Point mutations in a helical minibinder against salicylate hydroxylase

Target, salicylate hydroxylase from Sphingorhabdus (possibly one domain of it): MKLDAELRFAVADLYATYAACIDDGRFEEWPELFTDDAWYRIVARENYDRDLPLSVVSLKGKPMMRDRVYGISSTIFHAPYYQRHIISTPLLFVSEEAVVHATANYAVFRTKRDMDADIYNIGQYLDEIVSTEGGLRFRKKFCVYDNDIIPNSLIYPV
Starting binder, a minibinder of 63 residues: QRYLGLTREELERLAEKMRKRIGSDDPELDAALQVLRNSDDPRQIEIAAMNLASNYGIFRFLN

Predicted starting complex, target first:
Amino acid sequence: MKLDAELRFAVADLYATYAACIDDGRFEEWPELFTDDAWYRIVARENYDRDLPLSVVSLKGKPMMRDRVYGISSTIFHAPYYQRHIISTPLLFVSEEAVVHATANYAVFRTKRDMDADIYNIGQYLDEIVSTEGGLRFRKKFCVYDNDIIPNSLIYPV
Amino acid sequence: QRYLGLTREELERLAEKMRKRIGSDDPELDAALQVLRNSDDPRQIEIAAMNLASNYGIFRFLN
């Protein structure tokens, strides 16, 4: 796999699709952006930097990601709000195993009724992306967040 | 002190119930239990509480 313009645009399309599916509330599509064996984490920067095992969210495999999506629709009681992902252009490196290693800054804002937008979660994606017959998919997405204080519940994927 | 409305002891008790219910290796749950039992850092305890809520649905068990 060669890091060329075609690959860079395909990666950009993957991140745009990722943000759009979450922000449009199409949560059933979110797990399908991952491989069957993917690992998704939301982890405090301190814990990641110190190689501590505990994260806020850790979903190993697509079945666990589908279970989380089910939980959003059936068990979470919350006031309506909008959210918006802003994702930087990623830094890319292709390994000898043809895995695309991607590092991107992310910010997720939310807009609650009666309030201006605030910062929901901000940090860096540390991702692994692989080519499949259906296109590029995340094999790993670690959302390493910088927030010192986070909301009581991280309901939606970041 | 309370984390997501629960004391540390309540969180530990719920995590132990979940660990028993799962019945197999679960390193993330074991990490949360280790923090709840042994950590002196309130921020790590809060992360463990959020992990239990997010990954294991402990609030369903409270109802």
């Amino acid at each position: 796999m060669k890091l060329d313009a075609e690959l860079r645009f395909a990666v950009a399309d993957l991140y745009a699709t990722y943000a759009a599916c979450i922000d449009d509330g199409r949560f059933e599509e979110w797990p399908e952006l991952f491989t069957d064996d993917a690992w998704y984490r939301i982890v405090a920067r301190e814990n990641y930097d110190r190689d501590l095992p505990l994260s806020v969210v850790s979903l190993k495999g697509k079945p666990m990601m589908r279970d989380r999506v089910y939980g959003i629709s059936s068990t979470i009681f919350h006031a309506p709000y909008y959210q918006r992902h802003i994702i930087s252009t990623p830094l890319l490196f292709v390994s000898e195993e043809a895995v695309v290693h991607a590092t991107a800054n992310y910010a997720v804002f939310r807009t609650k009724r009666d309030m201006d937008a605030d910062i929901y979660n901000i940090g860096q994606y540390l991702d692994e992306i692989v080519s499949t017959e259906g296109g590029l998919r995340f094999r790993k997405k670690f959302c390493v967040y910088d927030n010192d204080i986070i909301p009581n519940s991280l309901i939606y994927p970041v | 002190q309370r984390y997501l409305g629960l004391t540390r002891e309540e969180l530990e008790r719920l995590a132990e119930k979940m660990r028993k219910r799962i019945g197999s290796d679960d390193p993330e749950l074991d990490a949360a239990l280790q923090v709840l039992r042994n950590s002196d850092d309130p921020r790590q305890i809060e992360i463990a509480a959020m992990n239990l809520a997010s990954n294991y649905g402990i609030f369903r068990f409270l109802n």

The site on the target was built mainly from a loop and the strand that followed it. The loop supplied P53, L54 and S55, and the strand supplied V56, V57 and S58. Around these lay N47 and the acidic E46 on a helix, R68 on another helical stretch, and a second loop running from D148 to N152. The surface was therefore mixed: greasy in the middle, with polar and charged groups close by.

The binder met this surface with its second and third helices. On helix 2, E28 hydrogen-bonded to the target's S55 and S58, while A31 and V35 lay against L54. On helix 3, I47, M50 and N51 covered the L54, V56 and I150 region, Q44 hydrogen-bonded to N47, R43 formed a salt bridge with D148, and N55 reached V57 and S58. One feature looked unfavorable: the binder's D41 sat near the target's E46, and both are negative.

All structures and binding effects described here were computed by a model; nothing was measured. Each variant was compared with the running best, which at first was the starting binder. Both chains have a residue numbered 46, so the text says which one is meant.

The first mutation was A32E, on helix 2 of the binder. Seemingly, the A32E variant's predicted affinity for the target, compared with that of the running best, was much lower. A32 had made only slight contact with the target's L54. The model gave E32 no reliable placement, so its new contacts cannot be described. A likely reason is that a larger, charged side chain suited the neighborhood of a greasy leucine poorly. The starting binder remained the running best.

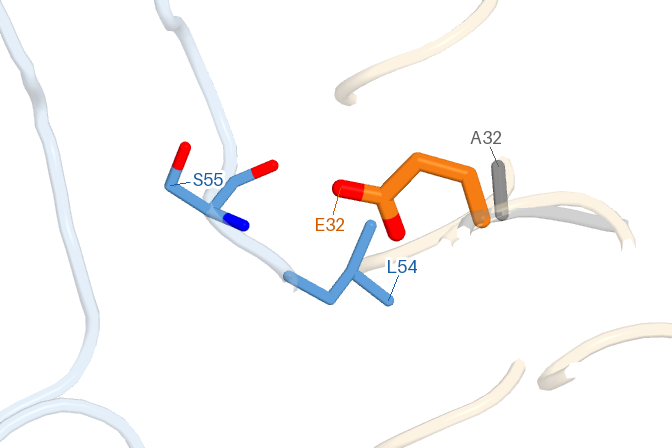
A32E on the binder, with the old side chain in gray, the new one in orange, and the target's L54 and S55 in blue; the variant is laid onto the earlier design's pose. Dashes in these pictures mark polar contacts in a single prediction; the discussion ignores those that don't recur across predictions.

Next came A31F, one position earlier on the same helix. What A31F did, basically, was leave predicted binding about as it was. A31 had touched the target's P53 and L54. F31 kept both and added L52. Elsewhere, the binder's S54 gained a hydrogen bond to the backbone of V56, while V35 lost its contact with L54. The gains and the loss may roughly have cancelled. The mutation was not carried forward.

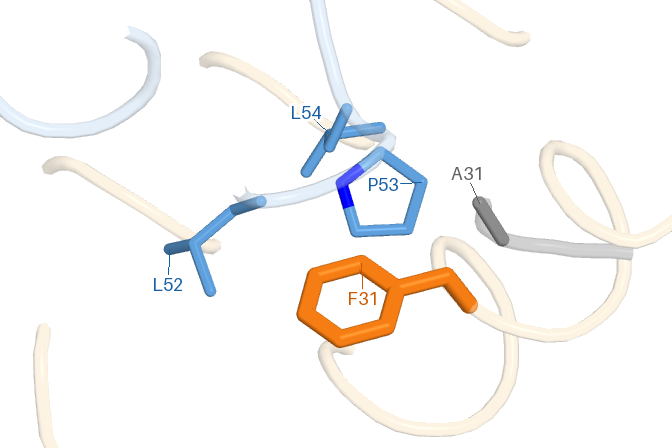
A31F on the binder, shown with the target's L52, P53 and L54.

The third variant combined E28K and A31V, both on helix 2. Taken together, these mutations may well have made binding weaker than that of the running best, according to the model. E28 had hydrogen-bonded to the target's S55 and S58, and A31 had rested on P53 and L54. Neither new side chain was placed with confidence. Swapping a negative charge for a positive one at position 28 may have cost those serine contacts, but the pair was tested together and the blame cannot be divided. The running best was unchanged.

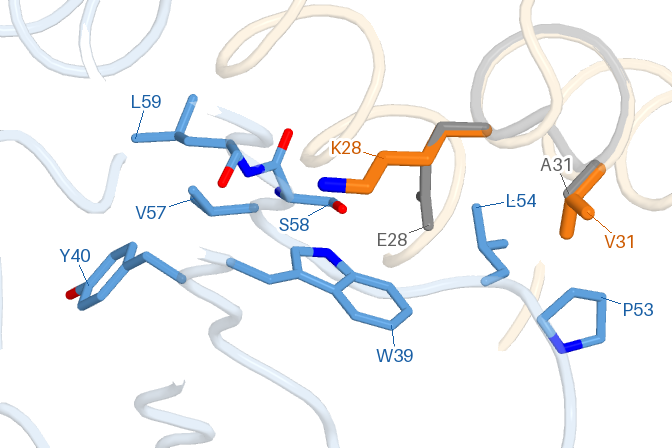
E28K and A31V on the binder, shown with the target's W39, Y40, P53, L54, V57, S58 and L59; the variant is laid onto the earlier design's pose.

Q44V changed a polar residue on helix 3 to a greasy one. The Q44V substitution greatly reduced predicted affinity for the target. Q44 had hydrogen-bonded to the target's N47. V44 had no dependable pose, but a valine side chain cannot form hydrogen bonds, so the loss of that polar partnership is the probable reason. Q44 stayed in place.

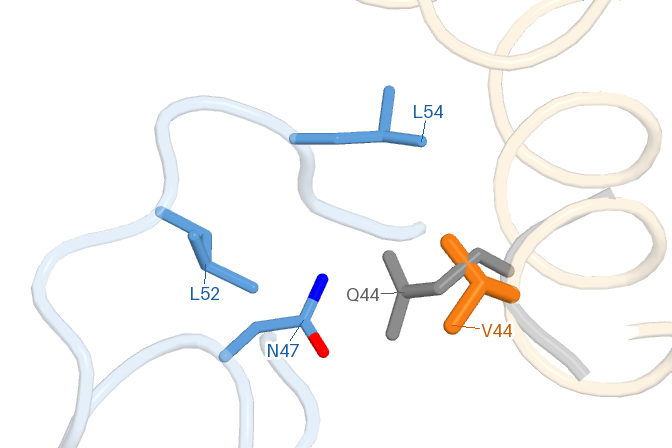
Q44V on the binder, shown with the target's N47, L52 and L54; the variant is laid onto the earlier design's pose.

S54N was a change near the end of helix 3. Model output for S54N: improved predicted binding to the target. In the running best, S54 had met the target's R68 only through its own backbone. The side chain of N54 hydrogen-bonded to R68 and to the backbone of V56, and it also lay against V57. The larger amide side chain probably helped by adding contacts that serine had not made. This variant became the running best, so N54 was carried into everything that followed.

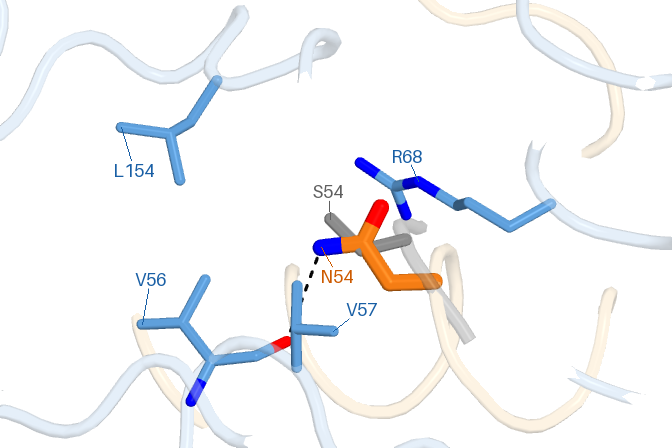
S54N on the binder, shown with the target's V56, V57, R68 and L154.

P27W placed a large aromatic residue at helix 2, where P27 had made no steady contact. When introduced into this binder, P27W impaired predicted binding to the target. Yet W27 touched the target's W39, P53 and K60. The contacts do not explain this result: new ones appeared and none were seen to be lost. It is a useful reminder that touching more of the target is not the same as binding it better. The mutation was dropped.

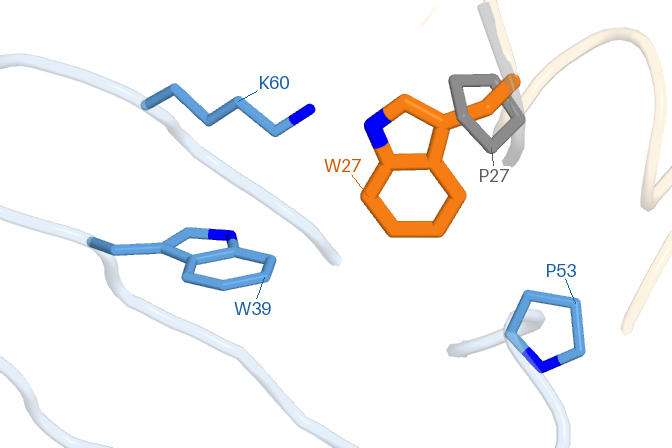
P27W on the binder, shown with the target's W39, P53 and K60.

E46R reversed the charge of the binder's own residue 46, on helix 3. Seemingly, the E46R variant's predicted affinity for the target, compared with that of the running best, was higher. The binder's E46 had come only lightly near the target's I150 and N152. R46 hydrogen-bonded to the backbone of I150 and to N152. In the same model, N54 lost its hydrogen bond to R68. The new polar contacts with the 150s loop probably outweighed that loss. The variant became the running best, now carrying both N54 and R46.

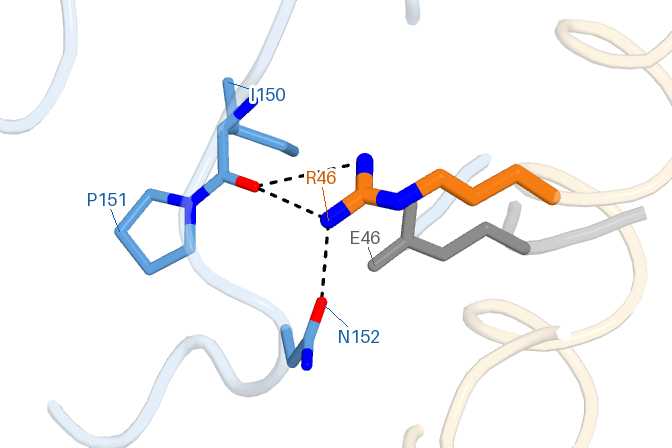
E46R on the binder, shown with the target's I150, P151 and N152.

The next variant joined Q44M and I47N, both on helix 3. What Q44M and I47N did together, basically, was reduce predicted binding by a large margin. Q44 had hydrogen-bonded to the target's N47; M44 only rested against it. I47 had covered L54 and V56, whereas the binder's new N47 made just light contact with A44, N47, V56 and Y145 of the target. P27 and E28 gained contact with P53, but V35 lost L54. The variant exchanged a polar residue for a greasy one and a greasy residue for a polar one, and either change may have hurt. They were not separated here. Both were discarded.

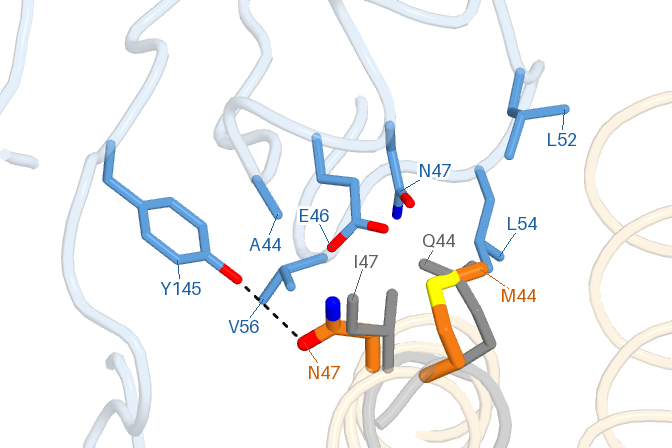
Q44M and I47N on the binder, shown with the target's A44, E46, N47, L52, L54, V56 and Y145.

E28K was then tried without a companion. Taken alone, the E28K variant may well have bound the target far less tightly than the running best, in the model's view. E28 had hydrogen-bonded to S55 and S58; K28 kept only S58. A31 gained contact with L54, but I47 and N51 both lost theirs. Weaker cover over that greasy leucine is a plausible reason. The result also showed that lysine at 28 was harmful by itself, although the earlier pair had been tested in a different background. E28 was retained.

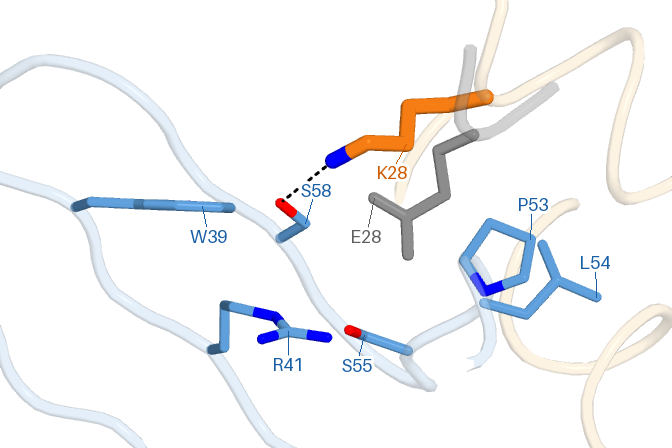
E28K on the binder, shown with the target's W39, R41, P53, L54, S55 and S58.

R46V replaced the arginine gained earlier with a greasy side chain. The R46V substitution reduced predicted affinity for the target. R46 had hydrogen-bonded to the backbone of I150 and to N152, while V46 made no steady contact at all. Valine is shorter and nonpolar, so the loss of both hydrogen bonds is the likely cause. R46 remained in the running best.

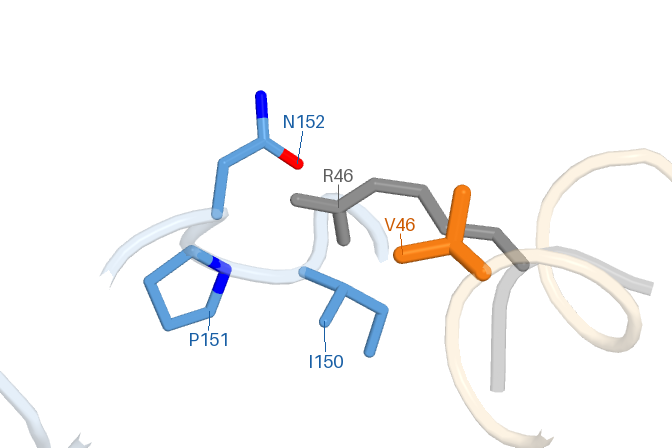
R46V on the binder, shown with the target's I150, P151 and N152.

R60K was a conservative change in a loop of the binder, one positive residue for another. Model output for R60K: predicted binding to the target about unaltered. Neither R60 nor K60 made a steady contact with the target, which fits the lack of effect. The mutation was not kept.

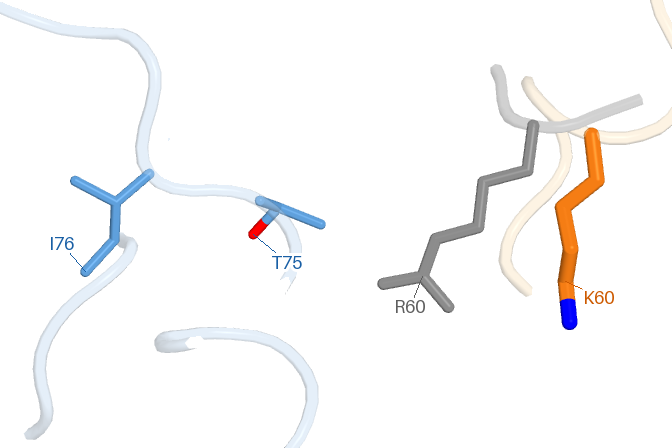
R60K on the binder, shown with the target's T75 and I76.

The next variant paired V35I on helix 2 with I47R on helix 3. When introduced into this binder, V35I and I47R together had almost no predicted effect on binding to the target. V35 had lain against L54, and I35 touched it only lightly. I47 had covered L54 and V56; R47 instead lay against A44, formed a salt bridge with the target's E46 and hydrogen-bonded to N47. E28 lost its hydrogen bond to S58 but settled against S55. Pairing opposite charges may have made up for the lost greasy contact, though two mutations were involved. The running best stood.

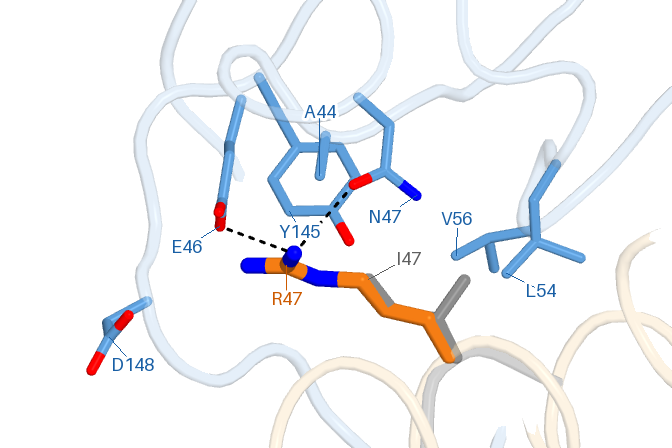
I47R on the binder, shown with the target's A44, E46, N47, L54, V56, Y145 and D148.

A48M enlarged a small residue on helix 3. Seemingly, the A48M variant's predicted affinity for the target, compared with that of the running best, was much lower. A48 had only grazed L54, while M48 lay firmly against it, and N54 gained contact with R68. Against this, E28 lost its hydrogen bond to S55. Methionine is much bulkier than alanine, and there may have been too little room for it, but the listed contacts do not fully account for so large a drop. A48 was kept.

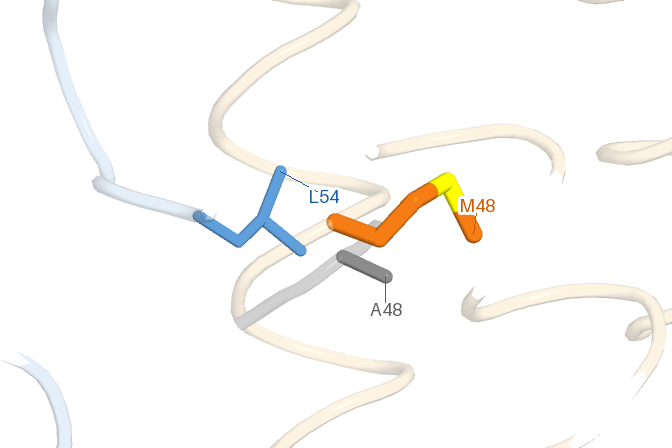
A48M on the binder, shown with the target's L54.

E28M on helix 2 and N51S on helix 3 were introduced together. What E28M and N51S did as a pair, basically, was boost predicted binding. E28 had hydrogen-bonded to S55 and S58. M28 gave up those bonds and lay against L54, S55 and S58. S51 kept the hydrogen bond to the backbone of S55 that N51 had made, but lost contact with L54. Nearby, N55 gained hydrogen bonds to the backbones of S55 and V56 and lost its packing against S58. A greasy methionine beside L54 probably suited the site, but the share owed to each mutation is unknown. The variant became the running best, with M28 and S51 added to R46 and N54.

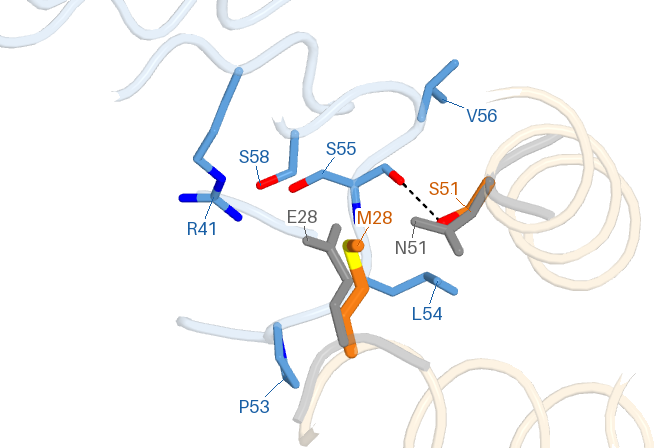
E28M and N51S on the binder, shown with the target's R41, P53, L54, S55, V56 and S58.

A31F then returned in the new background, together with M18I on helix 1. Taken together, M18I and A31F may well have left the binder holding the target about as tightly as the running best, by the model's estimate. Residue 18 made no steady contact before or after. A31 had touched P53; F31 reached L52, P53 and L54, and M28 also gained contact with P53. As before, the extra aromatic contact brought no clear predicted benefit. Neither mutation was carried forward.

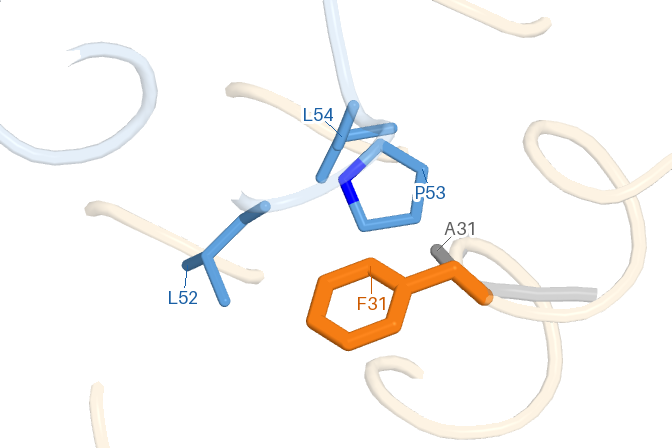
A31F on the binder, shown with the target's L52, P53 and L54.

The next variant, R46E with N54S, restored the starting residues at two helix 3 positions. The R46E and N54S substitutions together greatly reduced predicted affinity for the target. R46 had hydrogen-bonded to the backbone of I150 and to N152; E46 only brushed I150. N54 had hydrogen-bonded to the backbone of V56 and touched V57; S54 made only faint contact with V56, V57 and R68. M50 also lost N152. Losing polar contacts at both positions probably explains the drop, and it agrees with the earlier gains from S54N and E46R, each made singly. R46 and N54 stayed.

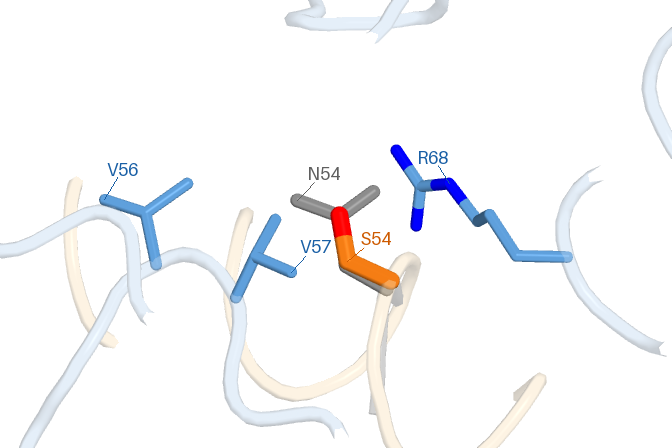
N54S on the binder, shown with the target's V56, V57 and R68.

The last variant was P27E, at the start of the contact region on helix 2. Model output for P27E: about the same predicted binding to the target. P27 had lightly touched P53, and E27 rested more fully against it. That modest extra contact apparently counted for little. P27 was left in place.

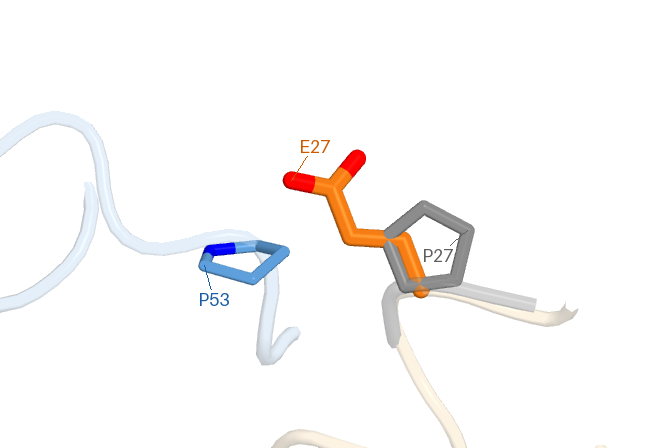
P27E on the binder, shown with the target's P53.

The overall best was therefore the variant carrying E28M, E46R, N51S and S54N, and its predicted binding was far better than that of the starting binder.

Final binder: QRYLGLTREELERLAEKMRKRIGSDDPMLDAALQVLRNSDDPRQIRIAAMSLANNYGIFRFLN

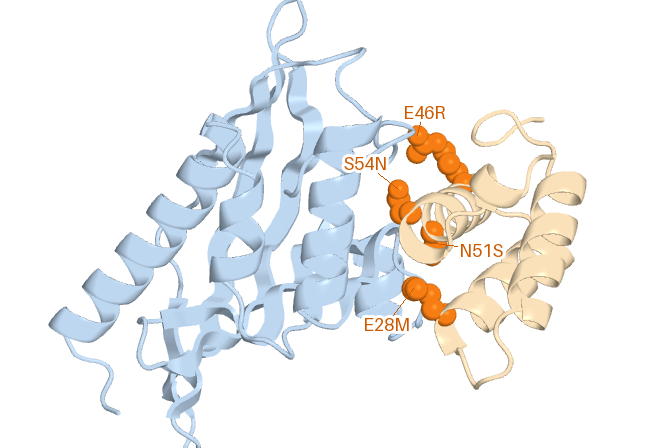
The whole final complex, with the target in pale blue, the binder in pale orange, and the side chains that differ from the start as orange spheres.

What did this target want from a binder? The predictions favored greasy cover over L54 and V56, framed by well-placed polar groups. At position 28, methionine did well, though only alongside N51S, while lysine did badly. At 44, glutamine, with its hydrogen bond to N47, was worth keeping: valine alone was much worse, and methionine failed in company with I47N. At 46, arginine was favored for its bonds to I150 and N152, over both valine and glutamate, the latter judged with support from the paired reversal. At 54, asparagine was favored over serine for its reach to V56 and V57.

Position 47 was less settled. Isoleucine served well, and arginine seemed tolerable beside the target's E46, but only when paired with V35I. Positions 32 and 48 favored staying as small alanines, since glutamate at 32 and methionine at 48 were both predicted to be very costly. Position 31 accepted phenylalanine without reward, and 27 tolerated glutamate but not tryptophan. R43, M50 and N55 also made contacts in the final model, with R43 bridging to the target's E46 and D148, but they were never varied, so their importance is only inferred. D41 still sat near the target's E46 with the same charge, an untested weak spot. The broad advice the predictions favor is to match polar groups to N47, N152 and the exposed backbone, keep the center greasy, and avoid adding bulk merely to gain contact.